# Substitutions in a nanobody against a DUF3343 protein

The target was the DUF3343 domain-containing protein from *Mobilibacterium timonense*.

Target sequence: MENVSYYILSFDITSVVMEVWQELVATGIKACVMPTPRSVQASCGLSVRFQSSDLQAVREKMDDDFNDVGYKIFMAVKSGGHTSFEPL

Starting nanobody, numbered sequentially along the chain: EVKLVESGGGLVQPGGSLRLSCAASGSVSSVFDMGWYRQTPGKQRDLVADISLNGDTFYGDSVKGRFTISRDNTKNTVYLQMNSLKPEDTAVYYCYGILGSASLYWGQGTQVTVSS

This is the structural model for those sequences.
Amino acid sequence: MENVSYYILSFDITSVVMEVWQELVATGIKACVMPTPRSVQASCGLSVRFQSSDLQAVREKMDDDFNDVGYKIFMAVKSGGHTSFEPL
Amino acid sequence: EVKLVESGGGLVQPGGSLRLSCAASGSVSSVFDMGWYRQTPGKQRDLVADISLNGDTFYGDSVKGRFTISRDNTKNTVYLQMNSLKPEDTAVYYCYGILGSASLYWGQGTQVTVSS
């Protein structure tokens, strides 16, 4: 089993990224805006990273408040000394 | 409009230390997140470390415990203290900064080479 280091939210449009980040932080989730990895095929170049332990809380928040936002979740998996991103 | 200037790279022996700096200049009102990626030839950039405006830090697993990221918000500068360097740390290190406008900026990259 490969190690899941963290998750990222990728988005279709940039304007929603900062709003999602703000709401996750307001909920008490440690989240950070980061550059979208090149291996992740997304429409915008920014993603939101969060800890693996927060997956359920993030899913609930996105379903509750951002259910009309185009987003995907990727697992950051460390394998062979580098990180790859796999769709959840 | 915003420029990121990196410094501190170079050649160092295994077990050595380097400190990278990255200063944001230009029309900088606030930089929310700053951090470092690194790239080995033929590979994708890997996240090394980042730090939020409120000081929350994150480290890639391969550098945790050896590298320390810090920032000076009065100078819009981020630092990466790299200790116990290994040949596997050899890469071009890129600084990035993300503004509250959701604008992303990258530095030019600085080479770090760890070799005897």

All structures and binding effects described here were computed, not measured.

## Round 1: D50L and L99V

The predicted effect of D50L with L99V on binding was strongly detrimental. Binder D50, in CDR2, had formed a salt bridge with target R49, while L99, in CDR3, only grazed target M18. Leucine cannot pair with arginine's charge, which may have mattered, but the variant could not be placed reliably on the target. The starting design remained the running best.

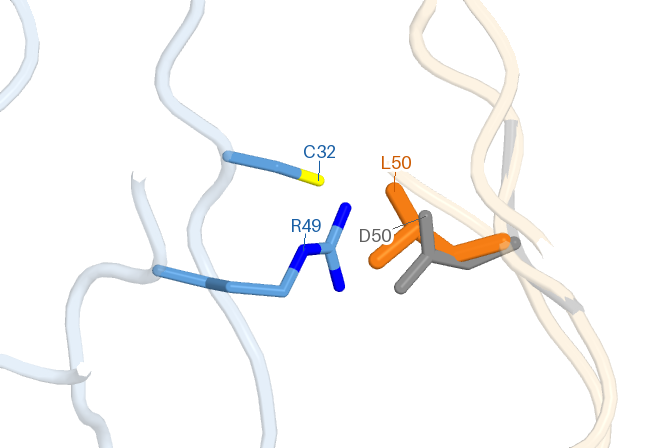
D50L overlaid on the earlier pose, with the old side chain in gray, the new one in orange, and target C32 and R49 in blue. In every panel, a dashed line is a polar contact in that particular model; the discussion ignores those that don't recur across predictions.

## Round 2: D33T and D50G

The D33T and D50G variant was predicted to bind about as well as the running best, and was not kept. In CDR1, threonine preserved the hydrogen bond from D33 to the backbone of target V33. Glycine gave up the salt bridge, while binder F58 traded target Y6 for C32 and M34, and binder D56 reached target K30. These contacts may have compensated, so the salt bridge appeared dispensable in this setting.

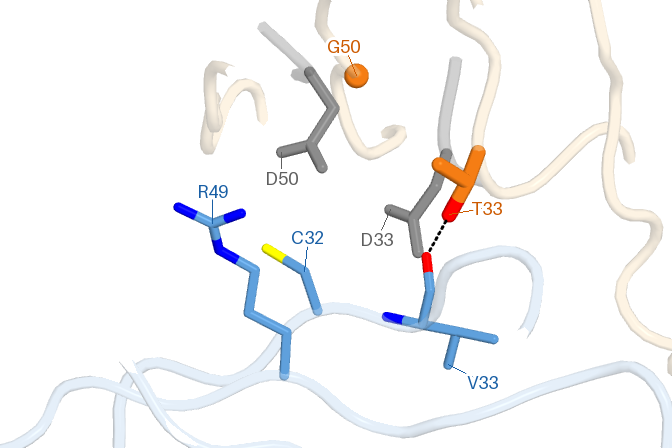
D33T and D50G beside target C32, V33 and R49.

## Round 3: G100N and L104V

With G100N and L104V in CDR3, predicted binding went down. Binder G100 had only brushed target M18, whereas L104 had rested against target P35 and L46. The shorter valine may have fallen short of that nonpolar patch, though no dependable structure emerged to show it.

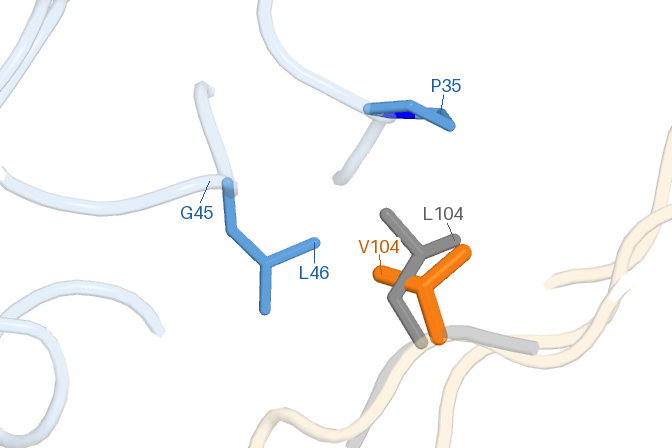
L104V near target P35, G45 and L46.

## Round 4: A102S and L104A

A102S and L104A, both in CDR3, were predicted to disfavor binding. Serine put a hydroxyl where binder A102 had met target M18, and alanine removed most of the side chain that had covered target P35 and L46. Either could have weakened the hydrophobic contact, but the variant's placement was uncertain.

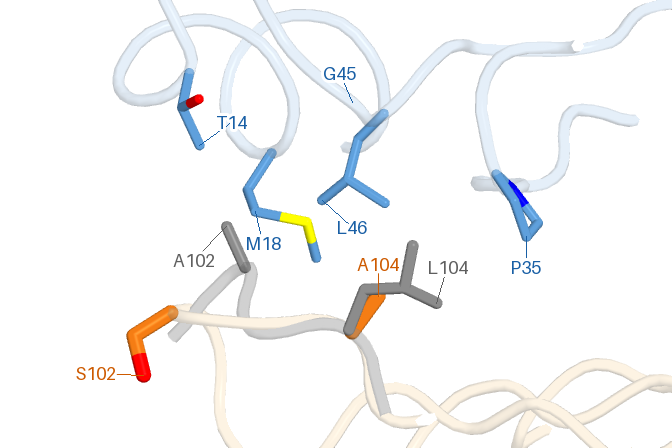
A102S and L104A overlaid on the earlier pose, near target M18, P35 and L46.

## Round 5: L99S and G100L

For L99S with G100L, the prediction was an improvement. The pair effectively moved a leucine one step along CDR3. Both positions touched target M18 only lightly before and after, so the contacts did not explain the gain, and neither substitution could be credited alone. This variant became the running best.

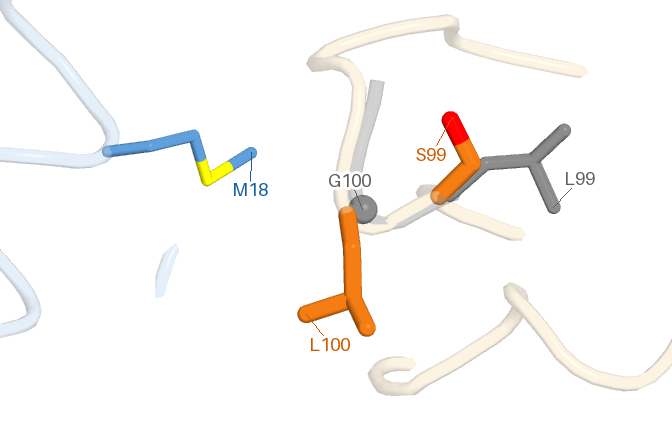
L99S and G100L beside target M18.

## Round 6: F58W and L104Y

The computed effect of F58W with L104Y was severely detrimental. In CDR2, F58 had lain against target Y6 and R49, while binder L104 covered target P35 and L46. Both replacements were bulkier and added a polar group. Crowding was a plausible cause, although the new contacts could not be established.

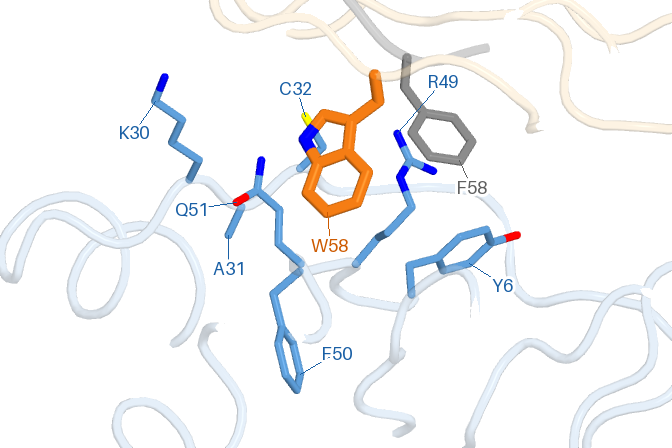
F58W among target residues including Y6, C32 and R49.

## Round 7: L100R and L104M

The L100R and L104M variant was expected to bind worse. Arginine still skimmed target M18, and methionine retained the contacts with target P35 and L46, so no lost contact accounted for the decline. A charge near a nonpolar surface, or the cost of ordering more flexible side chains, may have contributed.

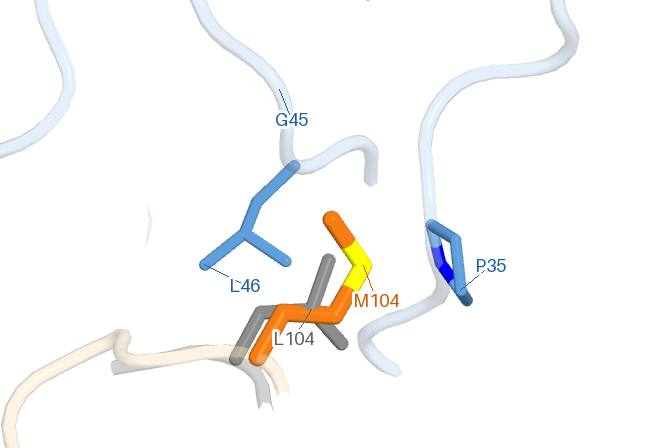
L104M beside target P35, G45 and L46.

## Round 8: F58Y and I98M

When F58Y and I98M were made, modelled binding fell sharply. Binder I98, in CDR3, had nestled against target V33, M34 and L46, a hydrophobic cluster that may have suited its compact, branched shape better than a long methionine. Tyrosine added a hydroxyl to the ring that had met target Y6 and R49. Without a trustworthy pose, the cause remained open.

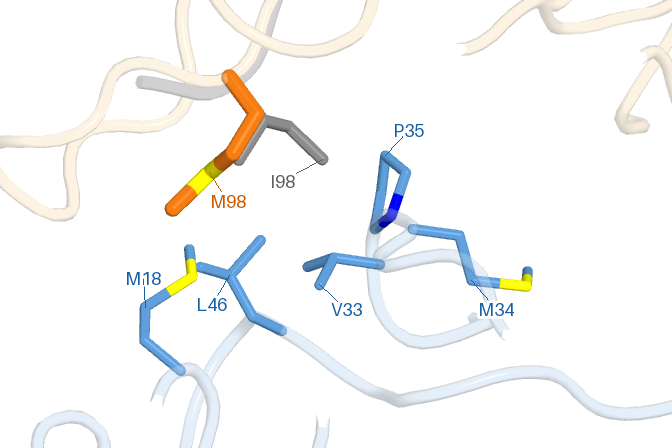
I98M overlaid on the earlier pose, near target V33, M34 and L46.

## Round 9: Y96F and I98Y

Y96F and I98Y within CDR3 strongly disfavored predicted binding. The first removed a hydroxyl from a ring that had leaned on target P35. The second put a large, polar-tipped ring where isoleucine had fitted against target V33, M34 and L46. That site may have lacked room, but the variant's binding geometry was unresolved.

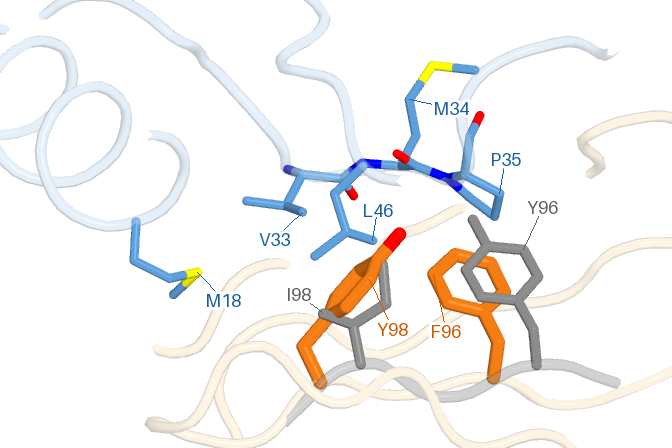
Y96F and I98Y with target V33, M34, P35 and L46.

## Round 10: D33E and L104F

D33E with L104F amounted to a predicted setback. Glutamate kept the charge at binder position 33 but lost the backbone hydrogen bond to target V33, touching target C32 instead. Its extra carbon may have carried the carboxylate out of position. Phenylalanine still met target P35 and L46, though it could have fitted less comfortably than leucine.

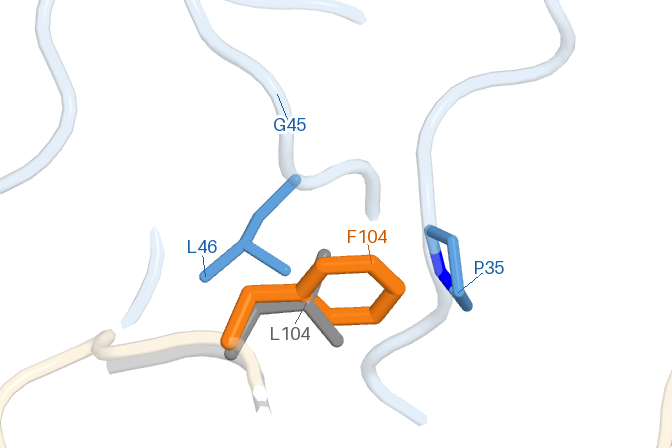
L104F beside target P35, G45 and L46.

## Round 11: D50L and T57Y

The modelled effect of D50L with T57Y was highly detrimental. In CDR2, T57 had made no lasting target contact, while D50 had paired with target R49. The new complex was too uncertain to interpret. Both D50L variants had now fared badly whereas the glycine variant had held level, suggesting a problem with nonpolar bulk beside the arginine beyond the loss of charge.

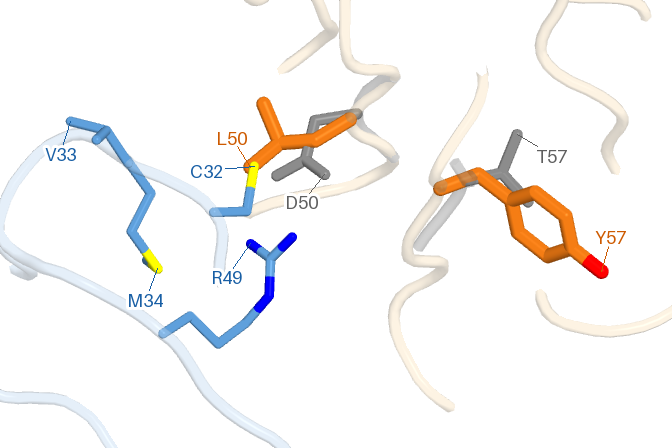
D50L and T57Y overlaid on the earlier pose, near target C32, M34 and R49.

## Round 12: F32I and D33F

The F32I and D33F variant was predicted to bind the target far better. In CDR1, F32 had contacted target M18, W21 and V33, of which the smaller isoleucine kept only W21. Position 33 surrendered its backbone hydrogen bond and instead laid a phenyl ring against target W21, C32 and V33.

Covering this nonpolar patch probably repaid more than the hydrogen bond had, since aspartate is costly to withdraw from water. Isoleucine may have made room for the ring, but the substitutions were not tested separately. Both joined S99 and L100 in the running best.

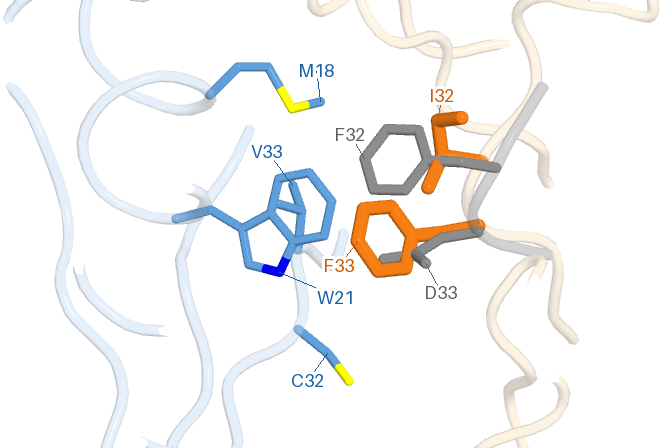
F32I and D33F with target M18, W21, C32 and V33.

## Round 13: F33P and A102Y

With F33P and A102Y, expected binding dropped steeply. Proline lost target W21 and V33, keeping only C32, and may also have distorted CDR1. In CDR3, tyrosine kept target M18 and reached target L46, but binder L104 lost its own contact with L46, as though the larger neighbor had displaced it.

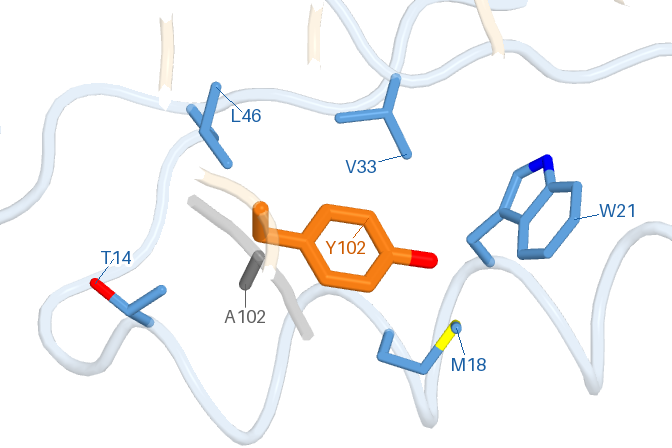
A102Y near target T14, M18 and L46.

## Round 14: L100K and L104G

L100K and L104G in CDR3 were computed to disfavor binding heavily. In the running best, L100 had lightly brushed target M18, W21 and Q22, whereas lysine brushed only M18. Glycine at 104 lost the contacts with target P35 and L46, which seemed the likelier source of the damage.

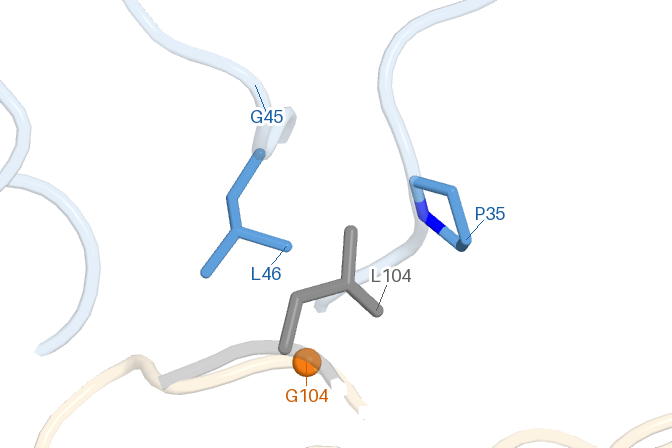
L104G beside target P35, G45 and L46.

## Round 15: F33L and Y96W

The computed verdict on F33L with Y96W was a setback. Leucine held on to target C32 but not W21 or V33. Tryptophan maintained the contact with target P35, and binder framework residue Q44 gained a hydrogen bond to target S39. The lost contacts suggested that position 33 needed a ring's reach as well as hydrophobicity.

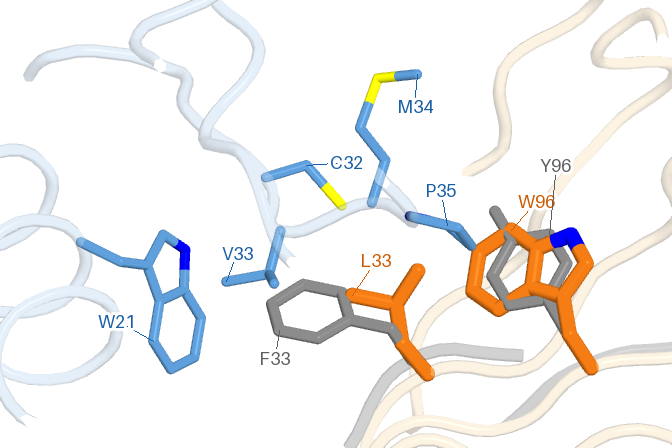
F33L and Y96W with target W21, C32, V33 and P35.

## Round 16: F58Y and S99Y

The predicted effect of F58Y with S99Y was neutral, and the running best was retained. Binder Y58 still lay against target Y6 and R49, and Y99 remained at the fringe of target M18. Elsewhere, binder D61 lost its hydrogen bond to target S5, and binder A102 lost target M18. Tolerance of F58Y here pointed toward I98M as the problem in round 8, although the surrounding sequence differed.

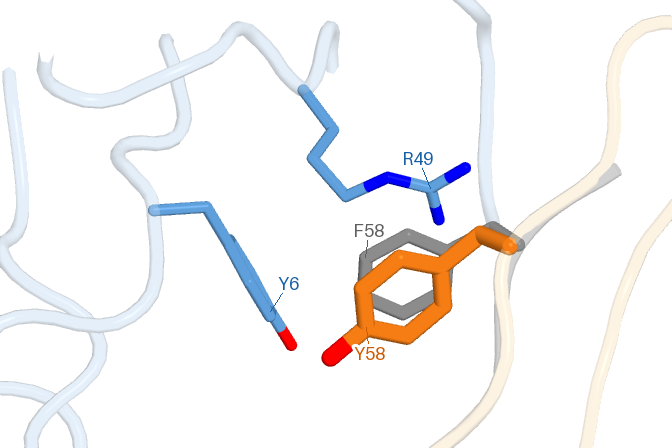
F58Y beside target Y6 and R49.

## Round 17: F33L and L100R

The F33L and L100R variant bound worse in the prediction. Leucine again kept only target C32, while arginine lost the faint contacts with target W21 and Q22. A second decline with F33L strengthened the case for the ring, though L100R had also appeared in a poorer variant before.

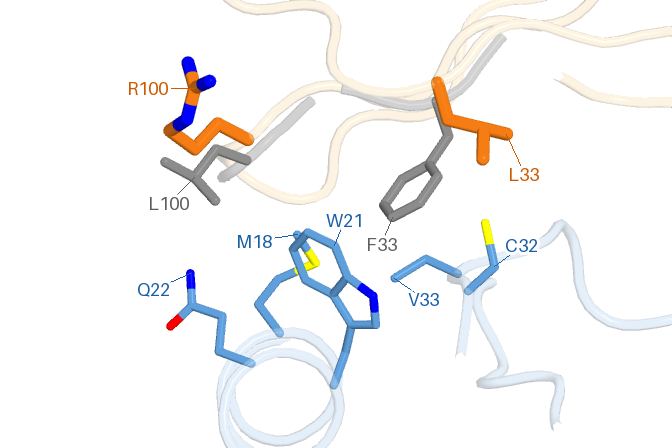
F33L and L100R with target M18, W21, Q22 and C32.

## Round 18: F33Q and L104A

F33Q and L104A disfavored modelled binding. The polar glutamine met target C32 but lost W21 and V33, while alanine lost target P35 and scarcely reached L46. Binder I32 picked up target M18, apparently too little to offset thinner coverage of both nonpolar patches.

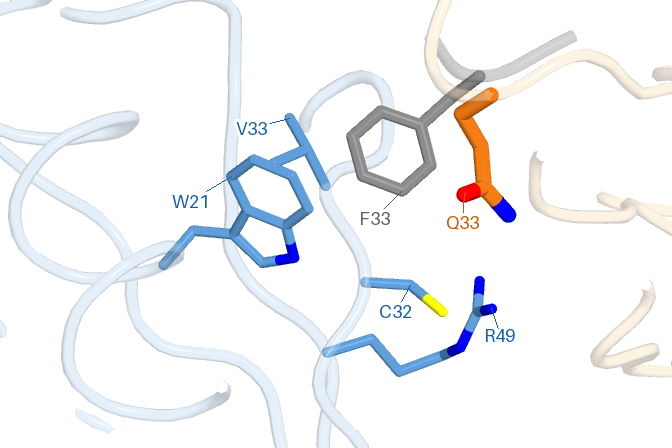
F33Q near target W21, C32, V33 and R49.

## The best design: F32I, D33F, L99S and G100L

The round 12 design was the best overall. It was predicted to bind far better than the starting nanobody, with moderate confidence in its modelled interface.

Final sequence: EVKLVESGGGLVQPGGSLRLSCAASGSVSSVIFMGWYRQTPGKQRDLVADISLNGDTFYGDSVKGRFTISRDNTKNTVYLQMNSLKPEDTAVYYCYGISLSASLYWGQGTQVTVSS

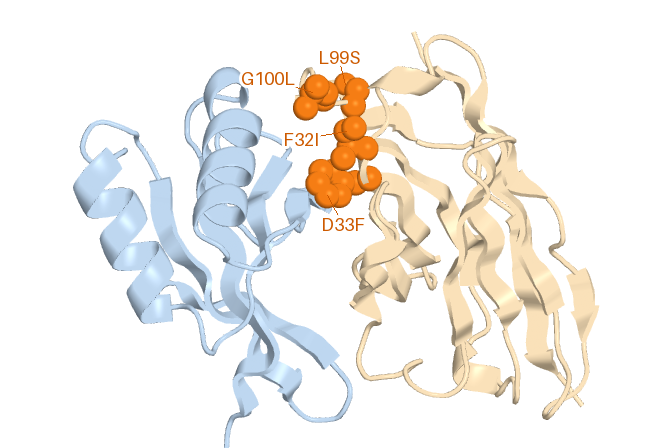
The final complex, with the target in pale blue, the binder in pale orange, and the side chains from F32I, D33F, L99S and G100L as orange spheres.

## What this target wanted from a binder

The predictions favored closely fitted nonpolar side chains on adjoining patches. Target W21, C32 and V33 suited an aromatic ring at binder position 33, with isoleucine at 32. Target V33, M34, P35 and L46 suited the branched pair of binder I98 and L104, with binder Y37, Y96 and W106 also gathered around P35.

Around this core, the favored binder kept a small A102 against target M18, D50 and a phenylalanine or tyrosine at 58 against target R49, and D61 beside target S5 and K78. Binder S99 and L100 helped as a pair, for reasons the contacts did not reveal.

The predictions argued against replacing binder F33, I98 or L104, putting leucine at 50, or placing a positive charge at 100. Every variant altered at 104 fared worse, whether its side chain grew or shrank. Because substitutions always came in pairs, each of these single-position preferences remained an inference.